# Reading a Binder Interface Around N85

Start with N85 on the target, a helix residue with unusually close company. The binder's Y42, L43 and L45 all hydrogen-bond to it, and each uses its backbone to do so. Around it lie oily patches (V32, M44, F47, L86, I88), a positive charge at K41 and a negative one at D59.

The target is a Rap1a immunity protein domain-containing protein from an unclassified Colwellia; the sequence shown may be one domain of it. The binder is a 63-residue minibinder that docks mainly through two helices and the loop after them.

Target sequence: MKILIFLALLSAPFFSQATDTASDLLSDCQAVLDYTDLGQKPKMTPFTACVSYIQGVIDVSTLYSADEFKTPGTLRYCVPNESTNLQIIRVFMKYAKDNPHRLHAPRGAILVLSLQNSFPCKA

Starting binder: MRRRRLRRLSKGARFRYLQAKMKEKGLSEEQEDKFIEEMVEYLKLAPGEDTEEVMERAEEALD

Co-folded model of the target and the binder:
């Protein structure tokens, strides 16, 4: 009995948030676009999860403008000042939908790749 | 958390706090509509633009 309970507890980690994928972010951010583009009132949990995650990555991006951090080129992207937070979401959504073979990868990696693809920095 | 402490958090941390509060507390339709309205204002901002007023109103919508 104790050993079986212990093994069942070991199998529980399959639902860890540390493994959230680009597919999960795509699903969450679809709630934002369904509202902004189609007027469909969103479910609040996916709507907020999308906005929260995008803002978290943007928070890290402030390091890219600070010379003392010397962000590696493989992590850099250069979003124009004229851009909006909604445009960031749209760039990710198009990239994810155009690249279904990457949907199982970590959401942060795919988000950064999408921004590098659309907003490369000049050398 | 008090409003002063929320202002000291990064913008991403403030959003995560709001998300957790929404899971803990059910929202009325009026609260949802007001929160969504403020998130639309957030979506119009440039990345890195000051979000203090939008976040404050969004936090108030959940109270």

Structures and binding outcomes here are all computed predictions; nothing has been measured. Each trial is compared with the running best, and its mutations carry forward only if it is predicted to do better. Try answering each question before reading on.

## Where the helices meet M44 and D59

I need a binder at least as good as the running best, which is still the starting design. Does the variant with M22F and F35H clear that bar? No, it is predicted to fall far short. In the starting design, the binder's M22 sits on helix 1 against the target's M44 and T48, while F35 on helix 2 also rests on M44. With both mutations, the model can't settle on a binding position, so there are no new contacts to read. Histidine is more polar than phenylalanine, which probably suits M44 less, but the pair can't be separated.

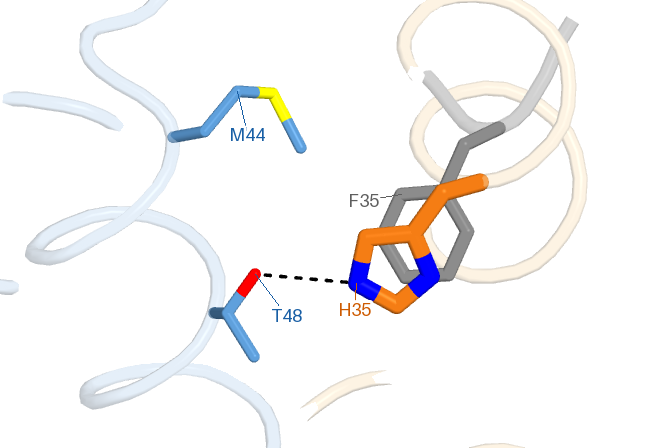
Close-up of F35H near the target's M44 and T48, with the old side chain in gray, the new one in orange and the target's residues in blue. Throughout, dashed lines are the polar contacts of just the one model drawn; the text counts only contacts that most of the models share.

How would you characterise the impact of G12Y plus M22F on the bound state? It is predicted to be destabilised. The binder's G12, on helix 1, starts with a backbone hydrogen bond to the target's D59. Y12 loses that bond and leans on S52 instead, whereas F22 keeps M22's contacts with M44 and T48. The lost bond is a likely reason, perhaps because tyrosine is so much bulkier than glycine, though M22F can't be cleared of blame.

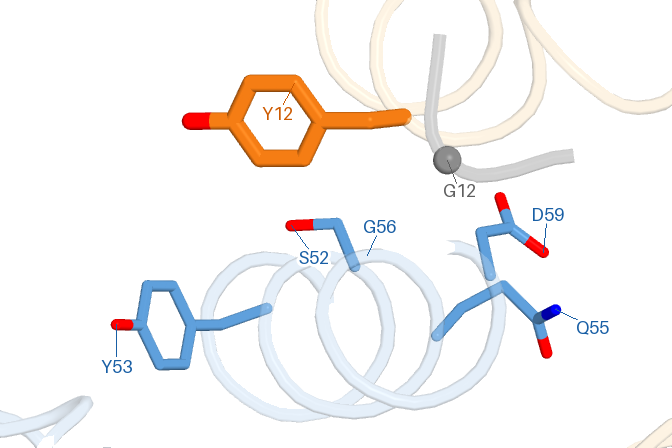
Close-up of G12Y, with the target's S52, Y53, Q55, G56 and D59.

## Helix 2 and the loop beside N85

Is it correct to say that the I36Q and A46D variant outperforms the running best in binding the target? Incorrect; it is predicted to underperform by a wide margin. The binder's I36 sits on helix 2 among the target's Y35, K41, P42 and M44. A46, in the loop, only grazes N81, S83, T84 and N85. The variant gets no reliable predicted pose. Glutamine puts a polar group into a largely oily pocket, a plausible reason for trouble, but A46D could share the cause.

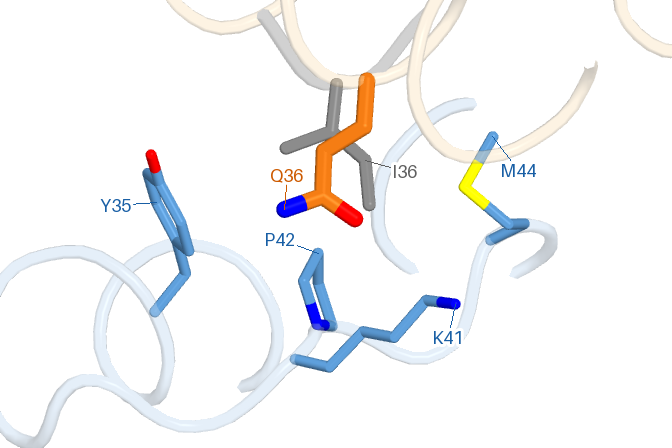
Close-up of I36Q, with the target's Y35, K41, P42 and M44.

So if I introduce F35Y and L45N, does binding go down? Yes, the prediction drops. Y35 on the binder still packs against the target's M44 and even gains a hydrogen bond to T48. In the loop, N45 keeps both of L45's backbone links to N85. Elsewhere contacts shuffle: the binder's I36 swaps K41 for F47, L43 swaps V32 for V51, L27 reaches M44, and P47 lets go of S83. These gains and losses don't clearly explain the result.

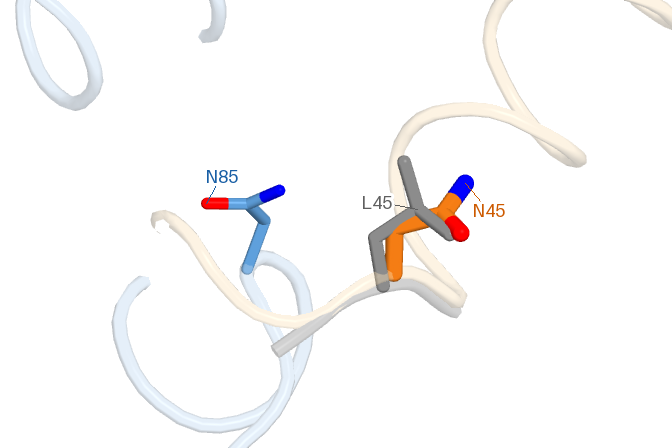
Close-up of L45N beside the target's N85.

Are L43S and K44E, taken together, likely to strengthen binding? No, they are predicted to weaken it severely. The binder's L43, near the end of helix 2, packs against the target's V32 and L86 while its backbone pairs with N85 and L86. Its neighbour K44 only brushes T84. The variant has no dependable modelled pose. Serine is smaller and more polar than leucine, so it probably fills the oily spot poorly; the charge reversal at K44 may matter too.

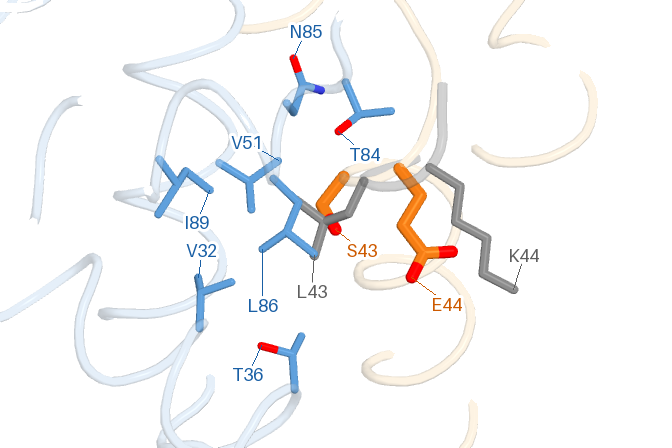
Close-up of L43S and K44E, with the target's V32, T36, V51, T84, N85, L86 and I89.

## Beside S52 and Q55

Does the variant with R16L and E29Q clear the bar set by the running best? No, it falls far short in the prediction. The binder's R16, on helix 1, grazes the target's S52, and L16 packs there more closely. E29, on helix 2, lightly touches K41, and Q29 does the same. On contacts alone this looks harmless, so they don't explain the size of the loss. The variant also gives up one positive and one negative charge, but nothing here shows which change matters.

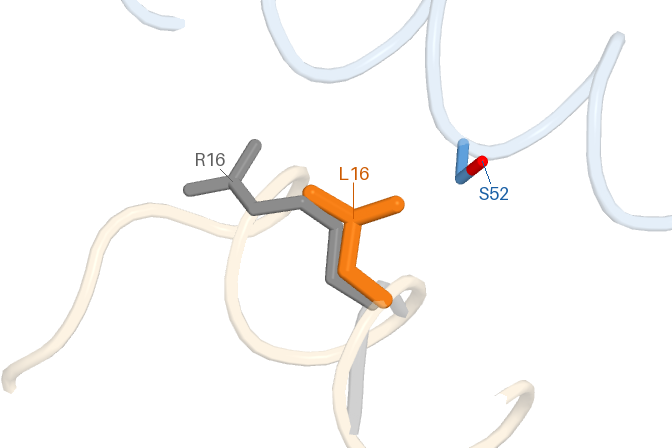
Close-up of R16L beside the target's S52.

What does Y42F, on its own this time, do to the bound state? It is predicted to be destabilised. The binder's Y42 lies on helix 2 against the target's V51, Q55 and N85. F42 keeps all that packing, along with the backbone hydrogen bond to N85. What disappears is the hydrogen bond to Q55, because phenylalanine has no hydroxyl group. With a single mutation and a single lost contact, that bond is the likeliest reason for the drop.

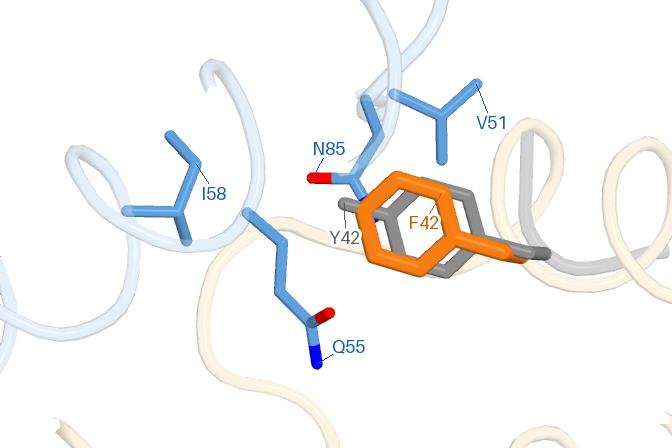
Close-up of Y42F, with the target's V51, Q55, I58 and N85.

## The oily face of helix 2

Is it correct to say that the I36L variant outperforms the running best? Correct; it is predicted to bind better, and I36L becomes part of the running best. L36 keeps the old contacts with the target's Y35, K41, P42 and M44, and also packs against F47. Leucine is as oily as isoleucine but shaped differently, which probably lets it cover a little more of this pocket.

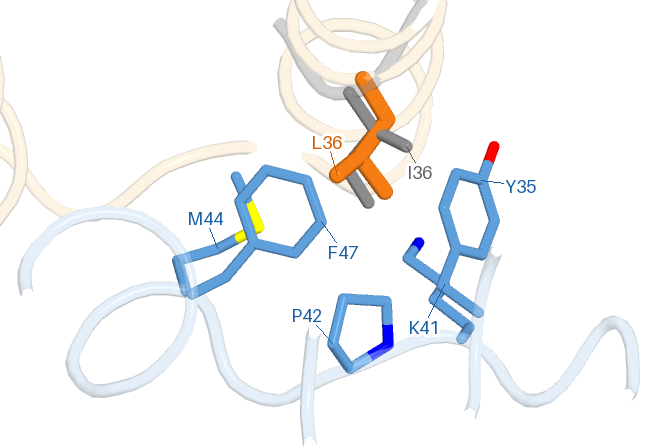
Close-up of I36L, with the target's Y35, K41, P42, M44 and F47.

If I now introduce R16L with L43P, does binding go down? Yes, the prediction drops sharply. The binder's L43 still packs on the target's V32 and L86 in the running best, and its backbone still pairs with N85 and L86. The variant has no trustworthy pose. Proline fits badly within a helix, so it probably disturbs this stretch, although R16L is present as well.

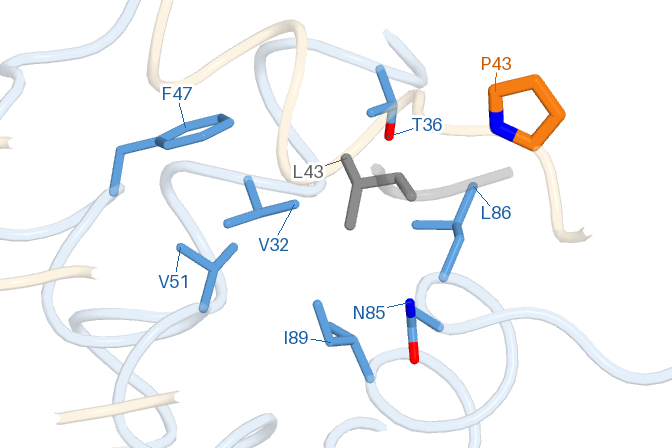
Close-up of L43P laid onto the earlier design's pose, with the target's V32, T36, F47, V51, N85, L86 and I89.

Are L43H and P47Y likely to strengthen binding? No, they are predicted to weaken it greatly. The binder's P47, in the loop, packs among the target's I58, V79, S83, T84 and I88, a short way from L43's place beside V32 and L86. Again the model finds no pose it trusts. Histidine is more polar than leucine and tyrosine is much larger than proline, so either could fit poorly; the trial can't say which does.

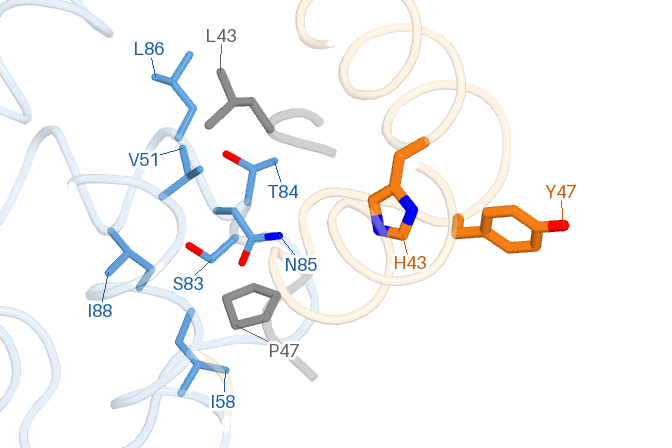
Close-up of L43H and P47Y laid onto the earlier design's pose, with the target's V51, I58, S83, T84, N85, L86 and I88.

What about gentler changes: does the variant with V40T and L43I match the running best? No, it is predicted to fall far short. I43 keeps its backbone pairing with the target's N85 and L86, but trades packing on V32 for V51 and N85. T40 touches Y35 only loosely, where V40 had packed against it. Further away, the binder's K11 and G12 both lose their backbone bonds to D59, F35 leaves T48, and A46 moves onto E82. The wider shift in contacts probably contributes, but neither mutation can be singled out.

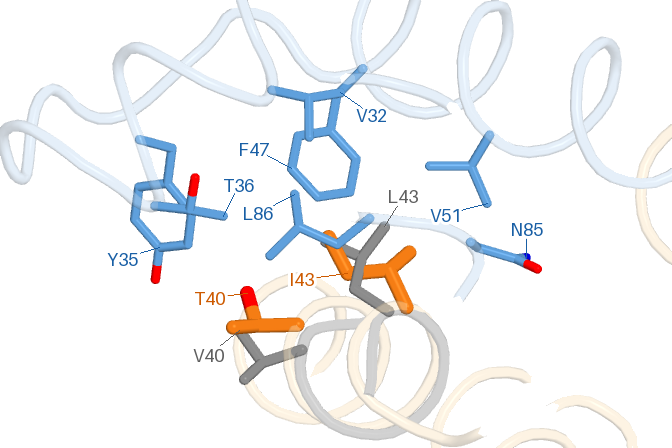
Close-up of L43I and V40T, with the target's V32, Y35, T36, F47, V51, N85 and L86.

## The loop, and the start of helix 1

How would you characterise the impact of A46R on the bound state? It is predicted to be essentially unaltered, so the running best stays as it is. R46 grazes the same target residues as A46 did: N81, S83, T84 and N85. The neighbouring L45 loses one backbone hydrogen bond to N85 but keeps its backbone-to-backbone pairing. With so little contact at position 46, a long charged side chain probably has little to gain or spoil.

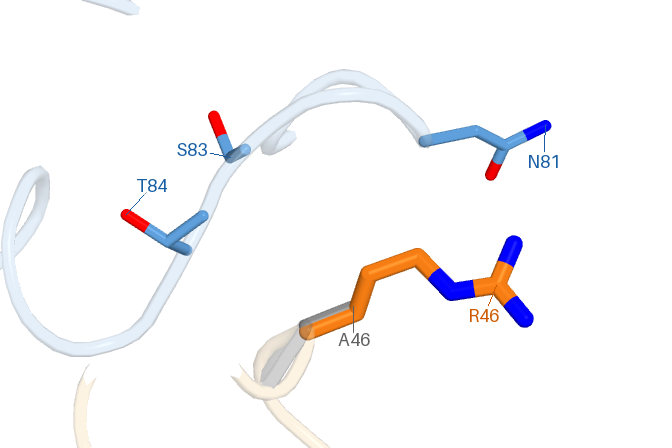
Close-up of A46R, with the target's N81, S83 and T84.

Does the variant with K11P and L45M outperform the running best? It does, according to the prediction, and both mutations are carried forward. P11, at the start of the binder's helix 1, still packs on the target's Q55 but loses K11's backbone bond to D59. The binder's S10 now hydrogen-bonds to D59 instead. M45 keeps L45's backbone links to N85. The new S10 bond may make up for the lost one, but the credit belongs to the pair.

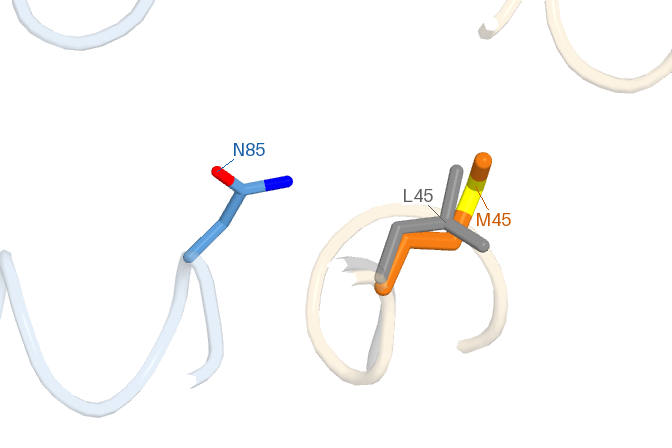
Close-up of L45M beside the target's N85.

So if I introduce M45E, does binding go down? Yes, and by a large amount in the prediction. Yet E45 keeps both of M45's backbone links to the target's N85, so the listed contacts don't explain the loss. What does change is the side chain, from oily to negatively charged, and this spot probably tolerates that badly.

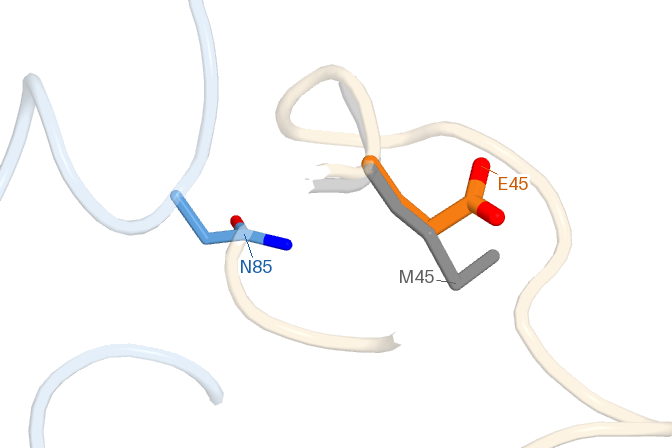
Close-up of M45E beside the target's N85.

## Helix 1 against T48, and the loop again

Is the combination of Q19E and M22I likely to strengthen binding? Yes, it is predicted to, and both mutations join the running best. E19, on the binder's helix 1, packs on the target's T48 and A49 and gains a hydrogen bond to S52. I22 holds on to M44 and T48, while the binder's F35 loses its contact with T48. The new bond to S52 is a likely help, though the two mutations were not tested apart.

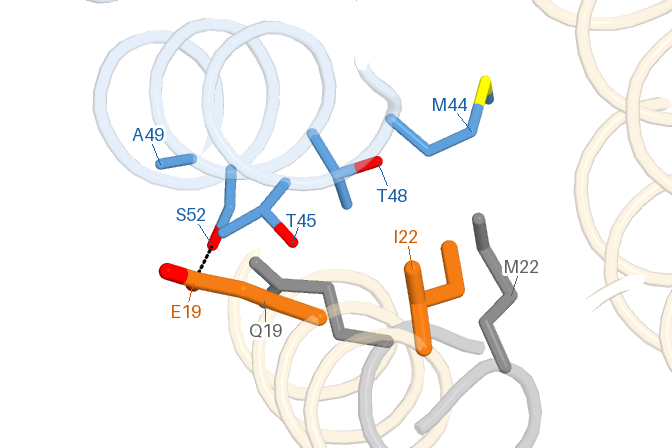
Close-up of Q19E and M22I, with the target's M44, T45, T48, A49 and S52.

Does the variant with K23A and A46R clear the bar? It matches it, with predicted binding about the same, so neither mutation is adopted. The binder's K23, on helix 1, only skims the target's T45, and A23 does likewise. R46 now packs on N81, but that contact brings no predicted gain. Both positions probably sit too near the rim to count for much.

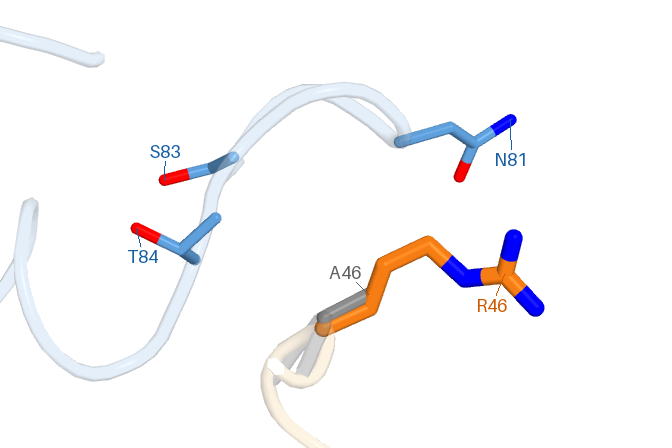
Close-up of A46R, with the target's N81, S83 and T84.

The overall best is therefore the running best from before that last trial, carrying K11P, Q19E, M22I, I36L and L45M. It is predicted to bind far better than the starting design.

Final binder: MRRRRLRRLSPGARFRYLEAKIKEKGLSEEQEDKFLEEMVEYLKMAPGEDTEEVMERAEEALD

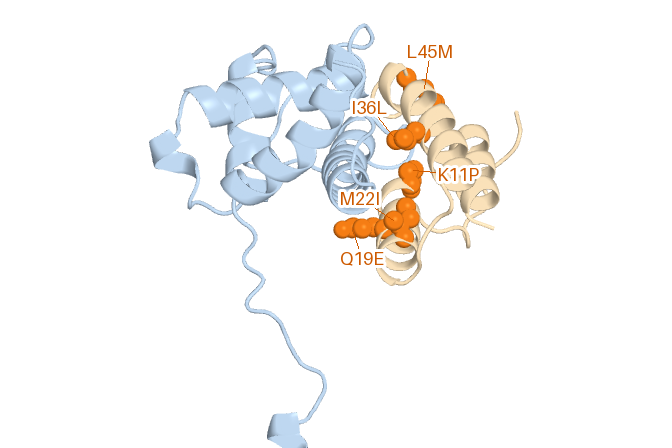
The whole final complex, with the target in pale blue, the binder in pale orange and the side chains that differ from the start as orange spheres.

## What this target wants from a binder

The predictions favor an oily helix 2. Position 36 wants a branched, oily side chain, and leucine is preferred to isoleucine against the target's Y35, P42, M44 and F47. Leucine is the safest choice at 43, beside V32 and L86: every variant with a replacement there is predicted to do far worse, though always with a second mutation present. Keep tyrosine at 42, where the single change to phenylalanine costs the hydrogen bond to Q55.

On helix 1, glutamate at 19 and isoleucine at 22 work as a pair against T48, M44 and S52. Small glycine at 12 keeps a backbone bond to D59, and the one variant that replaced it is predicted to be worse. In the final model, the binder's E32 and D33 also form salt bridges with K41; neither was varied.

In the loop, position 45 favors an oily residue. Methionine arrived in a successful pair, while glutamate is heavily penalised by itself. Position 46 is forgiving of arginine.

Above all, avoid putting polar or charged groups into the oily contacts of helix 2, and don't judge a mutation by its contacts alone: some variants keep nearly all of theirs and are still predicted to bind far worse.